# Mutating a minibinder against a Rothia oxidase family protein

How can a small protein grip a surface where greasy side chains sit among charges and polar backbone groups? Covering nonpolar atoms is favorable, but stripping water from polar ones is costly unless they find new partners. Here that problem is posed by a pyridoxamine 5'-phosphate oxidase family protein from Rothia. All structures and binding effects are computed, not measured.

Target sequence: MVENPIKNLTEERCWELLEAHEFGRLALAVGGEVDIYPVNYVAHGQKIYFRTAEGQKLSEVVISRKAAFEIDEIVDGTARSVVVHGNAQWLTSEADLTAVEALGLRTYAPTYKTNWVEVEPTSVSGREFEIGEEPTDEL

Starting 77-residue binder: SQRHFVFVMKKFIKYAEKRSPGDLDKLSLSYQILEALKRRDNDEALRILEIMAERYPNDEDYSFFANNMYRLISLNQ

Computed backbone of the complex, before any changes:
Amino acid sequence: MVENPIKNLTEERCWELLEAHEFGRLALAVGGEVDIYPVNYVAHGQKIYFRTAEGQKLSEVVISRKAAFEIDEIVDGTARSVVVHGNAQWLTSEADLTAVEALGLRTYAPTYKTNWVEVEPTSVSGREFEIGEEPTDEL
Amino acid sequence: SQRHFVFVMKKFIKYAEKRSPGDLDKLSLSYQILEALKRRDNDEALRILEIMAERYPNDEDYSFFANNMYRLISLNQ
Repeated sequence: MVENPIKNLTEERCWELLEAHEFGRLALAVGGEVDIYPVNYVAHGQKIYFRTAEGQKLSEVVISRKAAFEIDEIVDGTARSVVVHGNAQWLTSEADLTAVEALGLRTYAPTYKTNWVEVEPTSVSGREFEIGEEPTDEL
Repeated sequence: SQRHFVFVMKKFIKYAEKRSPGDLDKLSLSYQILEALKRRDNDEALRILEIMAERYPNDEDYSFFANNMYRLISLNQ
């Protein structure tokens, strides 16, 4: 029997990974329909922030708070992933907007009106494992 | 944009009908908002959203939507 090849990440390590990346997958659910969106994001203060224009993402955030968010990486033969479940909230107050504008999130989208969304986590989990040859021929 | 307001409102109505199909009083308010938005009467839409939030403060779906939709319209008209 090989060592346990998959290890759980601590919550602290999960947030280090989230803070080190700027691109991930956002899942939004309205009425049993789930959509997944690639987004540029910033993790700060144990929350996830992204910007969106008018459209599908903003419409879903206005209707339902349910969200999940995911990142992954493969670095030097180690695979890691982090999944966040949480509540999405459209930010509209001056205090909230002042705070998030300081985070410096950049997008590749053309200049247009920007709507900030915050995902407040309800759970965070992560995994890592070494990418290597699996044991073979052992029964 | 007005088109986006109508889009969001239609999406909410579809969601609300699936979740609580027998809540005709709540759905009636929702359709009134949609019709006001289609005719570009955003002041009427905002007024009805206020009614929705006041009448159903303990319905998380409707209160969450009403508050966000009010902000969407009022900040972008």

The binder lays helices 1 and 4 against the target helix bearing L58, S59, V62 and I63. Each trial mutates the template, meaning the best design so far.

## Trial 1: H4->N

The H4->N variant and the template bind about equally: true or false? False; predicted binding is far worse. In helix 1, the binder's H4 rests against target E54, G55 and L58 and hydrogen-bonds to the G55 backbone. With asparagine, no reliable complex emerges, perhaps because the small amide cannot replace the ring's packing surface.

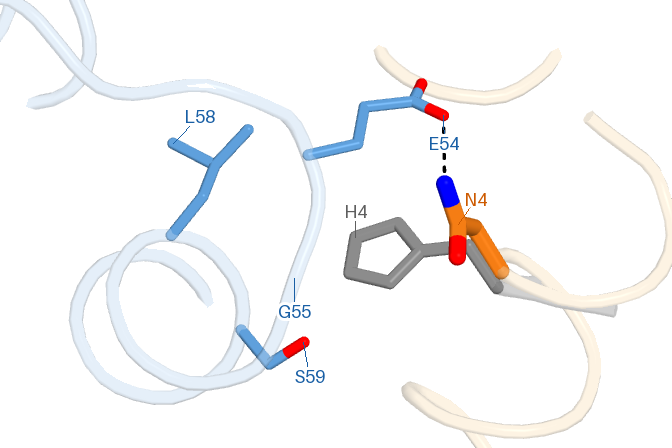
H4->N, with the old side chain gray, the new one orange, and target E54, G55, L58 and S59 blue. Here and below, any dashes link polar atoms that lie close in one sampled model; the discussion ignores those that don't recur across predictions.

## Trial 2: L72->R

Would L72->R boost affinity? No, predicted affinity drops sharply. The binder's L72, in helix 4, lies against target W90. The arginine variant cannot be placed with confidence, suggesting that a long, charged side chain suits this spot less than leucine does.

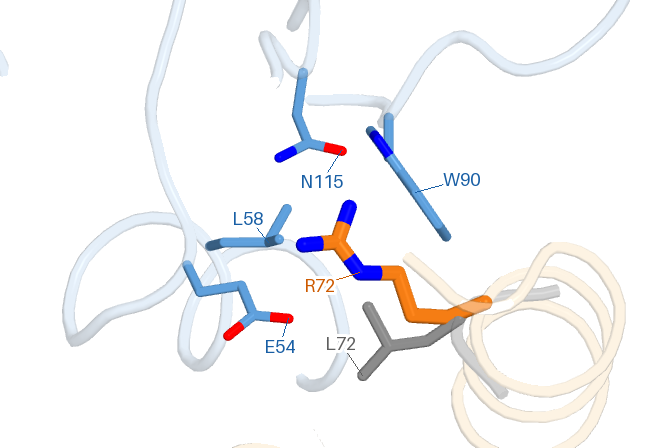
L72->R overlaid on the template's pose, with target E54, L58, W90 and N115.

## Trial 3: S1->R, K11->H, F12->I

Do S1->R, K11->H and F12->I make the binder less sticky? Yes, it is modelled as far less sticky. The template's terminal S1 hydrogen-bonds to target E54. In helix 1, K11 touches target E60 and I63, and F12 also meets I63. The variant has no dependable pose, and no single mutation can be blamed.

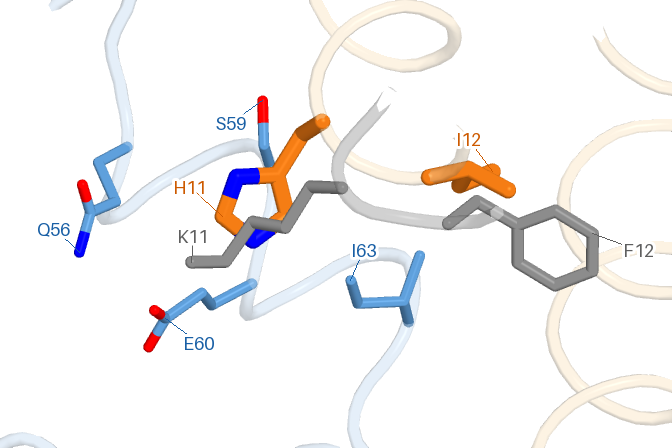
K11->H and F12->I beside target Q56, S59, E60 and I63.

## Trial 4: H4->F

H4->F leaves binding about the same: true or false? False; the variant is predicted to bind better and becomes the template. Phenylalanine gives up histidine's hydrogen bond but keeps the packing against target E54, G55 and L58 and adds S59. Covering this stretch with a larger, nonpolar ring apparently outweighs that bond. Binder K11 also gains a hydrogen bond to target Q56, while binder Y15 and F64 release target I63 and V62, respectively.

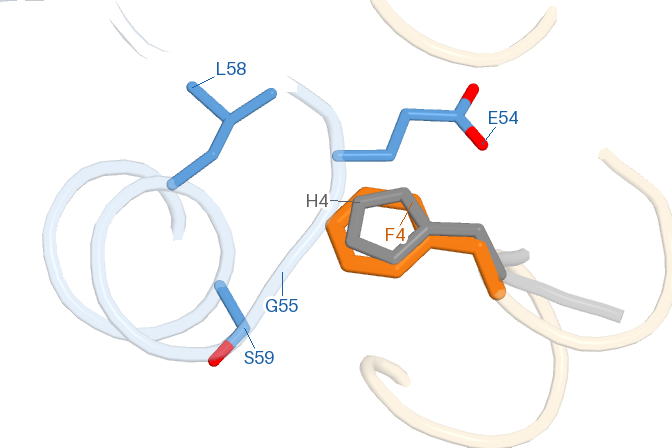
H4->F beside target E54, G55, L58 and S59.

## Trial 5: V8->F, R71->I, L72->E

Would V8->F, R71->I and L72->E raise affinity? No, computed affinity falls steeply. The binder's V8, in helix 1, nestles against target S59, V62 and I63. In helix 4, R71 and L72 cover target W90, with R71 also reaching T92. No convincing complex remains. Crowding at position 8 or a carboxylate beside the tryptophan could be responsible, but the effects cannot be separated.

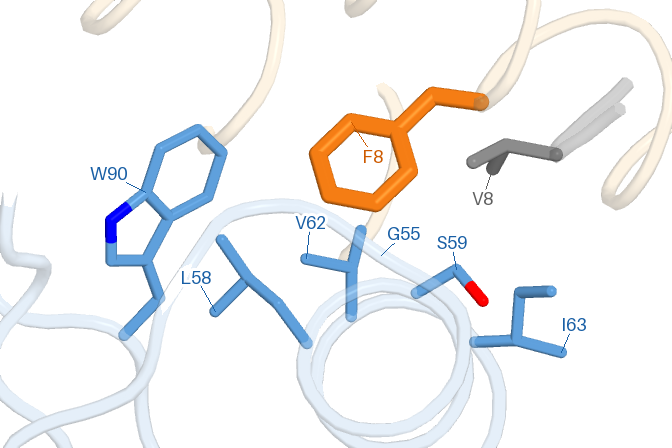
V8->F amid target G55, L58, S59, V62, I63 and W90.

## Trial 6: S1->K, Y15->Q, M69->T

With S1->K, Y15->Q and M69->T, does the grip loosen? Yes, the predicted grip is far weaker, and the binder's placement is uncertain. The mutations remove the serine that bonds to target E54, the helix 1 ring covering target V30 and G31, and a helix 4 methionine that grazes target V62. Any of these losses might matter.

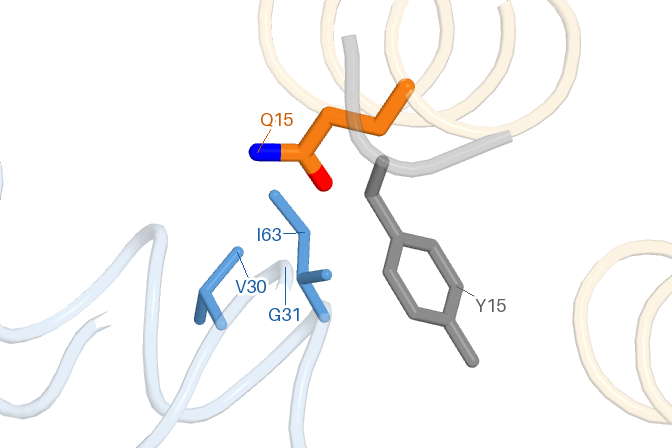
Y15->Q beside target V30, G31 and I63.

## Trial 7: F65->W

The F65->W variant matches the template: true or false? False; it is expected to bind worse. In helix 4, the binder's F65 spans target V62 and I63, whereas tryptophan meets only I63. Neighboring F64 and N68 also lose packing, despite gains by binder F4 and L72. The bulkier ring probably disturbs a close fit.

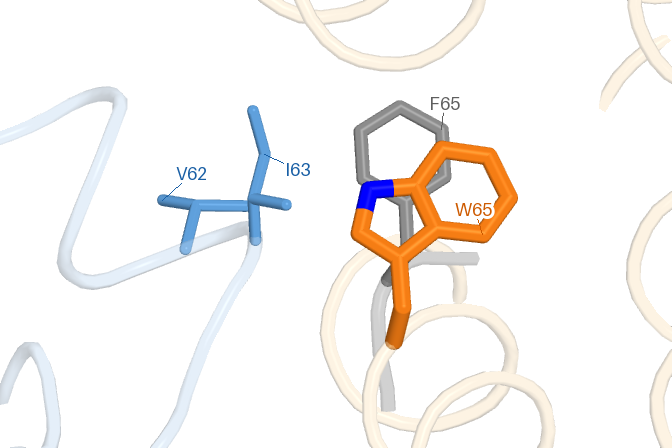
F65->W beside target V62 and I63.

## Trial 8: M69->V

Would M69->V strengthen binding? No, modelled binding is much weaker. The binder's M69 only brushes target V62, and valine makes no lasting contact. Yet binder F65 loses both target V62 and I63, while binder F4 and F5 now touch target W90. Methionine may support the seating of helix 4 in a way that short, branched valine cannot.

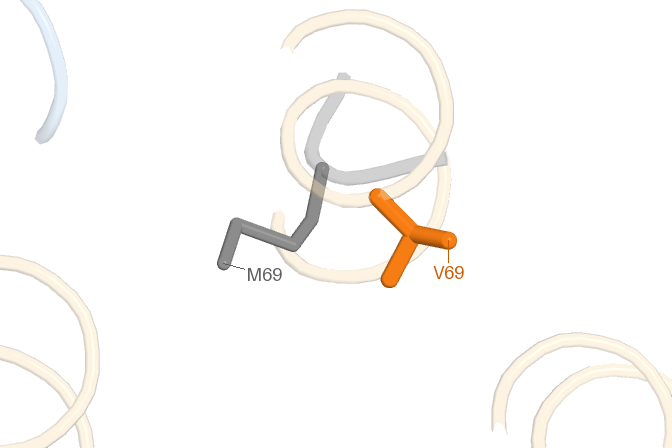
M69->V, with the old binder laid onto the new pose and no target residue near enough to draw.

## Trial 9: F4->L

Does F4->L make the binder less sticky? Yes, far less, by prediction. Leucine retains target E54 but loses G55, L58 and S59, and hydrogen bonds from binder S1 and K11 disappear. Greasiness alone seems insufficient at position 4, where a flat ring covers more ground.

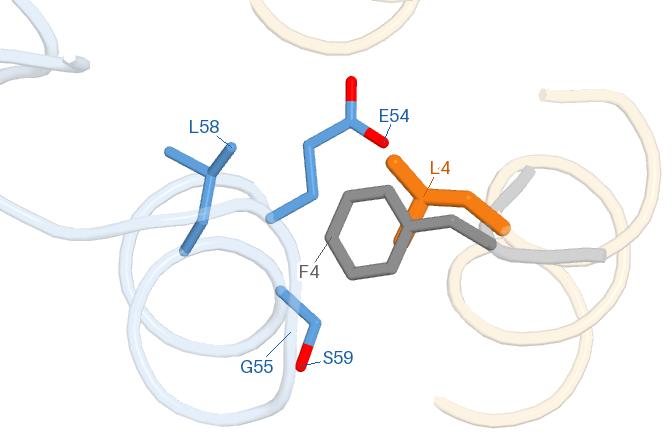
F4->L beside target E54, G55, L58 and S59.

## Trial 10: N68->L

N68->L makes little difference to binding: true or false? False; predicted binding is far worse. The binder's N68, in helix 4, both touches target V62 and hydrogen-bonds to its backbone. Similarly sized leucine keeps only the packing, probably leaving a polar backbone group covered but unpaired.

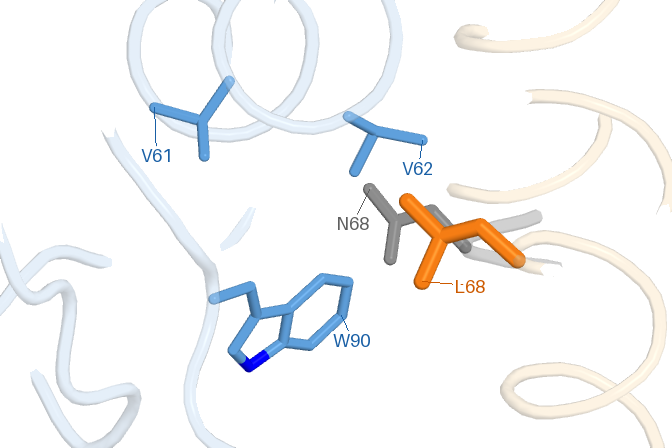
N68->L beside target V61, V62 and W90.

## Trial 11: F7->Y, E35->A, F64->Y

Would F7->Y, E35->A and F64->Y boost affinity? Yes, predicted affinity rises, and all three enter the template. In helix 4, the binder's Y64 keeps the ring contacts with target I63, S64 and R65 and adds hydrogen bonds to the backbone of V61 and A88. In helix 1, Y7 meets target S59 as F7 did, while position 35, in helix 2, has no steady target contact before or after. The Y64 hydroxyl is a plausible explanation, but it is not tested alone.

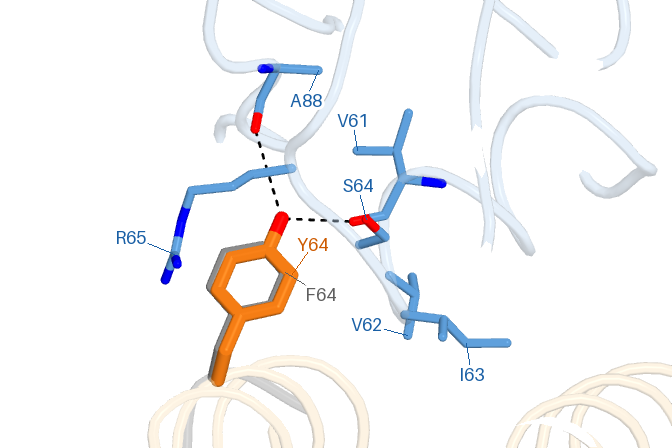
F64->Y amid target V61, V62, I63, S64, R65 and A88.

## Trial 12: Y15->V, M69->W, R71->Q

Do Y15->V, M69->W and R71->Q reduce stickiness? Yes, computed stickiness falls greatly. The binder's smaller V15 keeps target V30 but loses G31 and I63, and its Q71 lets go of target W90 and T92. Binder W69 settles against target V62, yet Y64 loses its backbone partners. Shortened side chains and added bulk could both contribute.

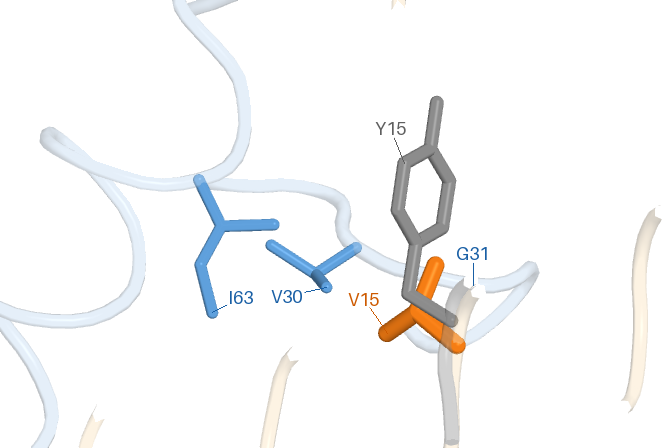
Y15->V beside target V30, G31 and I63.

## Trial 13: F4->V

The F4->V variant binds about as well as the template: true or false? False; it is predicted to bind far worse, with no trustworthy pose. Valine is presumably too short to cover target E54, G55, L58 and S59 as phenylalanine does, and it is also less suited to a helix.

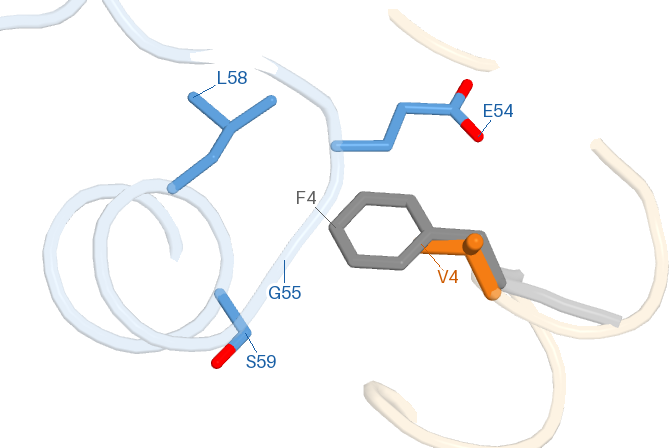
F4->V overlaid on the template's pose, with target E54, G55, L58 and S59.

## Trial 14: F4->L

Would F4->L raise affinity now that the template carries Y7, A35 and Y64? No, expected affinity again drops sharply. Leucine touches only target E54, and binder Y7 and K11 lose their contacts with target S59. The same outcome on two templates supports a preference for a ring here.

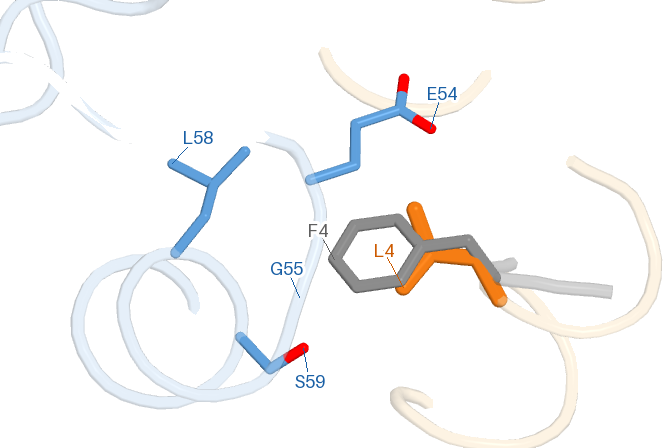
F4->L near target E54, G55, L58 and S59.

## Trial 15: N68->M

With N68->M, is the binder less sticky? Yes, it is modelled as less sticky. Methionine touches target V62 without bonding to its backbone, and binder Y64 loses its bond to target A88. As with leucine, nonpolar contact appears not to repay the loss of the amide.

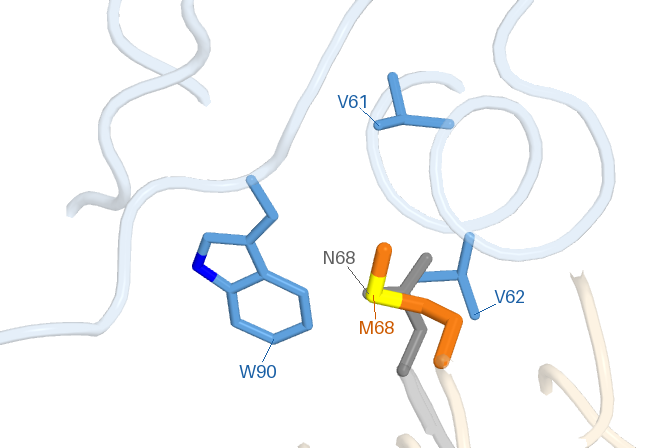
N68->M beside target V61, V62 and W90.

## Trial 16: L46->M, A53->M, Y64->H

Together, L46->M, A53->M and Y64->H leave binding level: true or false? False; predicted binding is far worse. The binder's H64 hydrogen-bonds to the backbone of target V61, V62 and S64 but loses A88 and I63, while the binder's own E60 gains a salt bridge with target R65. These mixed changes do not readily explain so large a drop. Binder positions 46 and 53, in helix 3, make no steady target contact but might affect the fold.

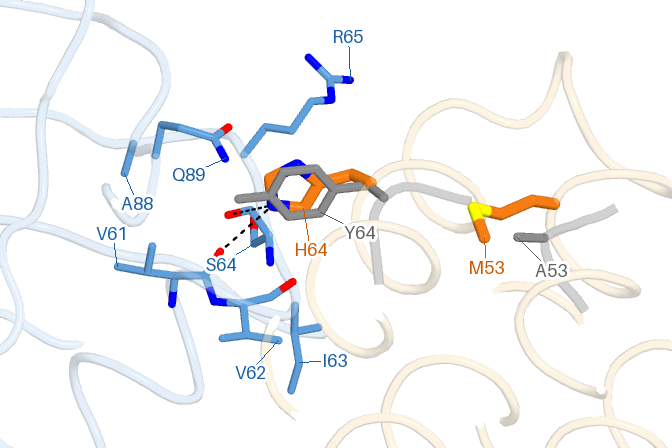
Y64->H and A53->M, with target V61, V62, I63, S64, R65, A88 and Q89.

## The design with H4->F, F7->Y, E35->A and F64->Y

The best design comes from trial 11. Its interface is confidently modelled, and it is predicted to bind far better than the starting binder.

Final sequence: SQRFFVYVMKKFIKYAEKRSPGDLDKLSLSYQILAALKRRDNDEALRILEIMAERYPNDEDYSYFANNMYRLISLNQ

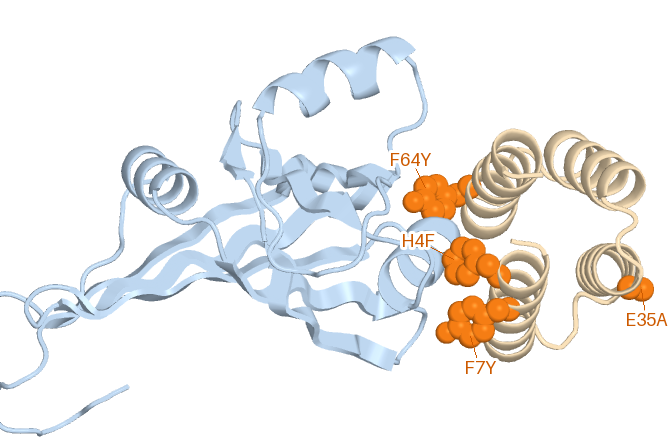
The final complex, with the target pale blue, the binder pale orange and the side chains that differ from the start as orange spheres.

## What does this target want from a binder?

On binder helix 1, the predictions favor phenylalanine at position 4, spread across target E54, G55, L58 and S59. On helix 4, they favor phenylalanine at 65 over target V62 and I63, flanked by side chains that both pack and bond to the target backbone: asparagine at 68 and, less certainly, tyrosine at 64. They also favor leucine at 72 against target W90, and methionine at 69 despite its slight contact. Binder S1, V8, K11, F12, Y15 and R71 seem worth keeping, though they are tested only in combinations.

The predictions argue against small or aliphatic replacements at binder position 4, tryptophan at 65, nonpolar side chains at 68, valine at 69 and charge at 72.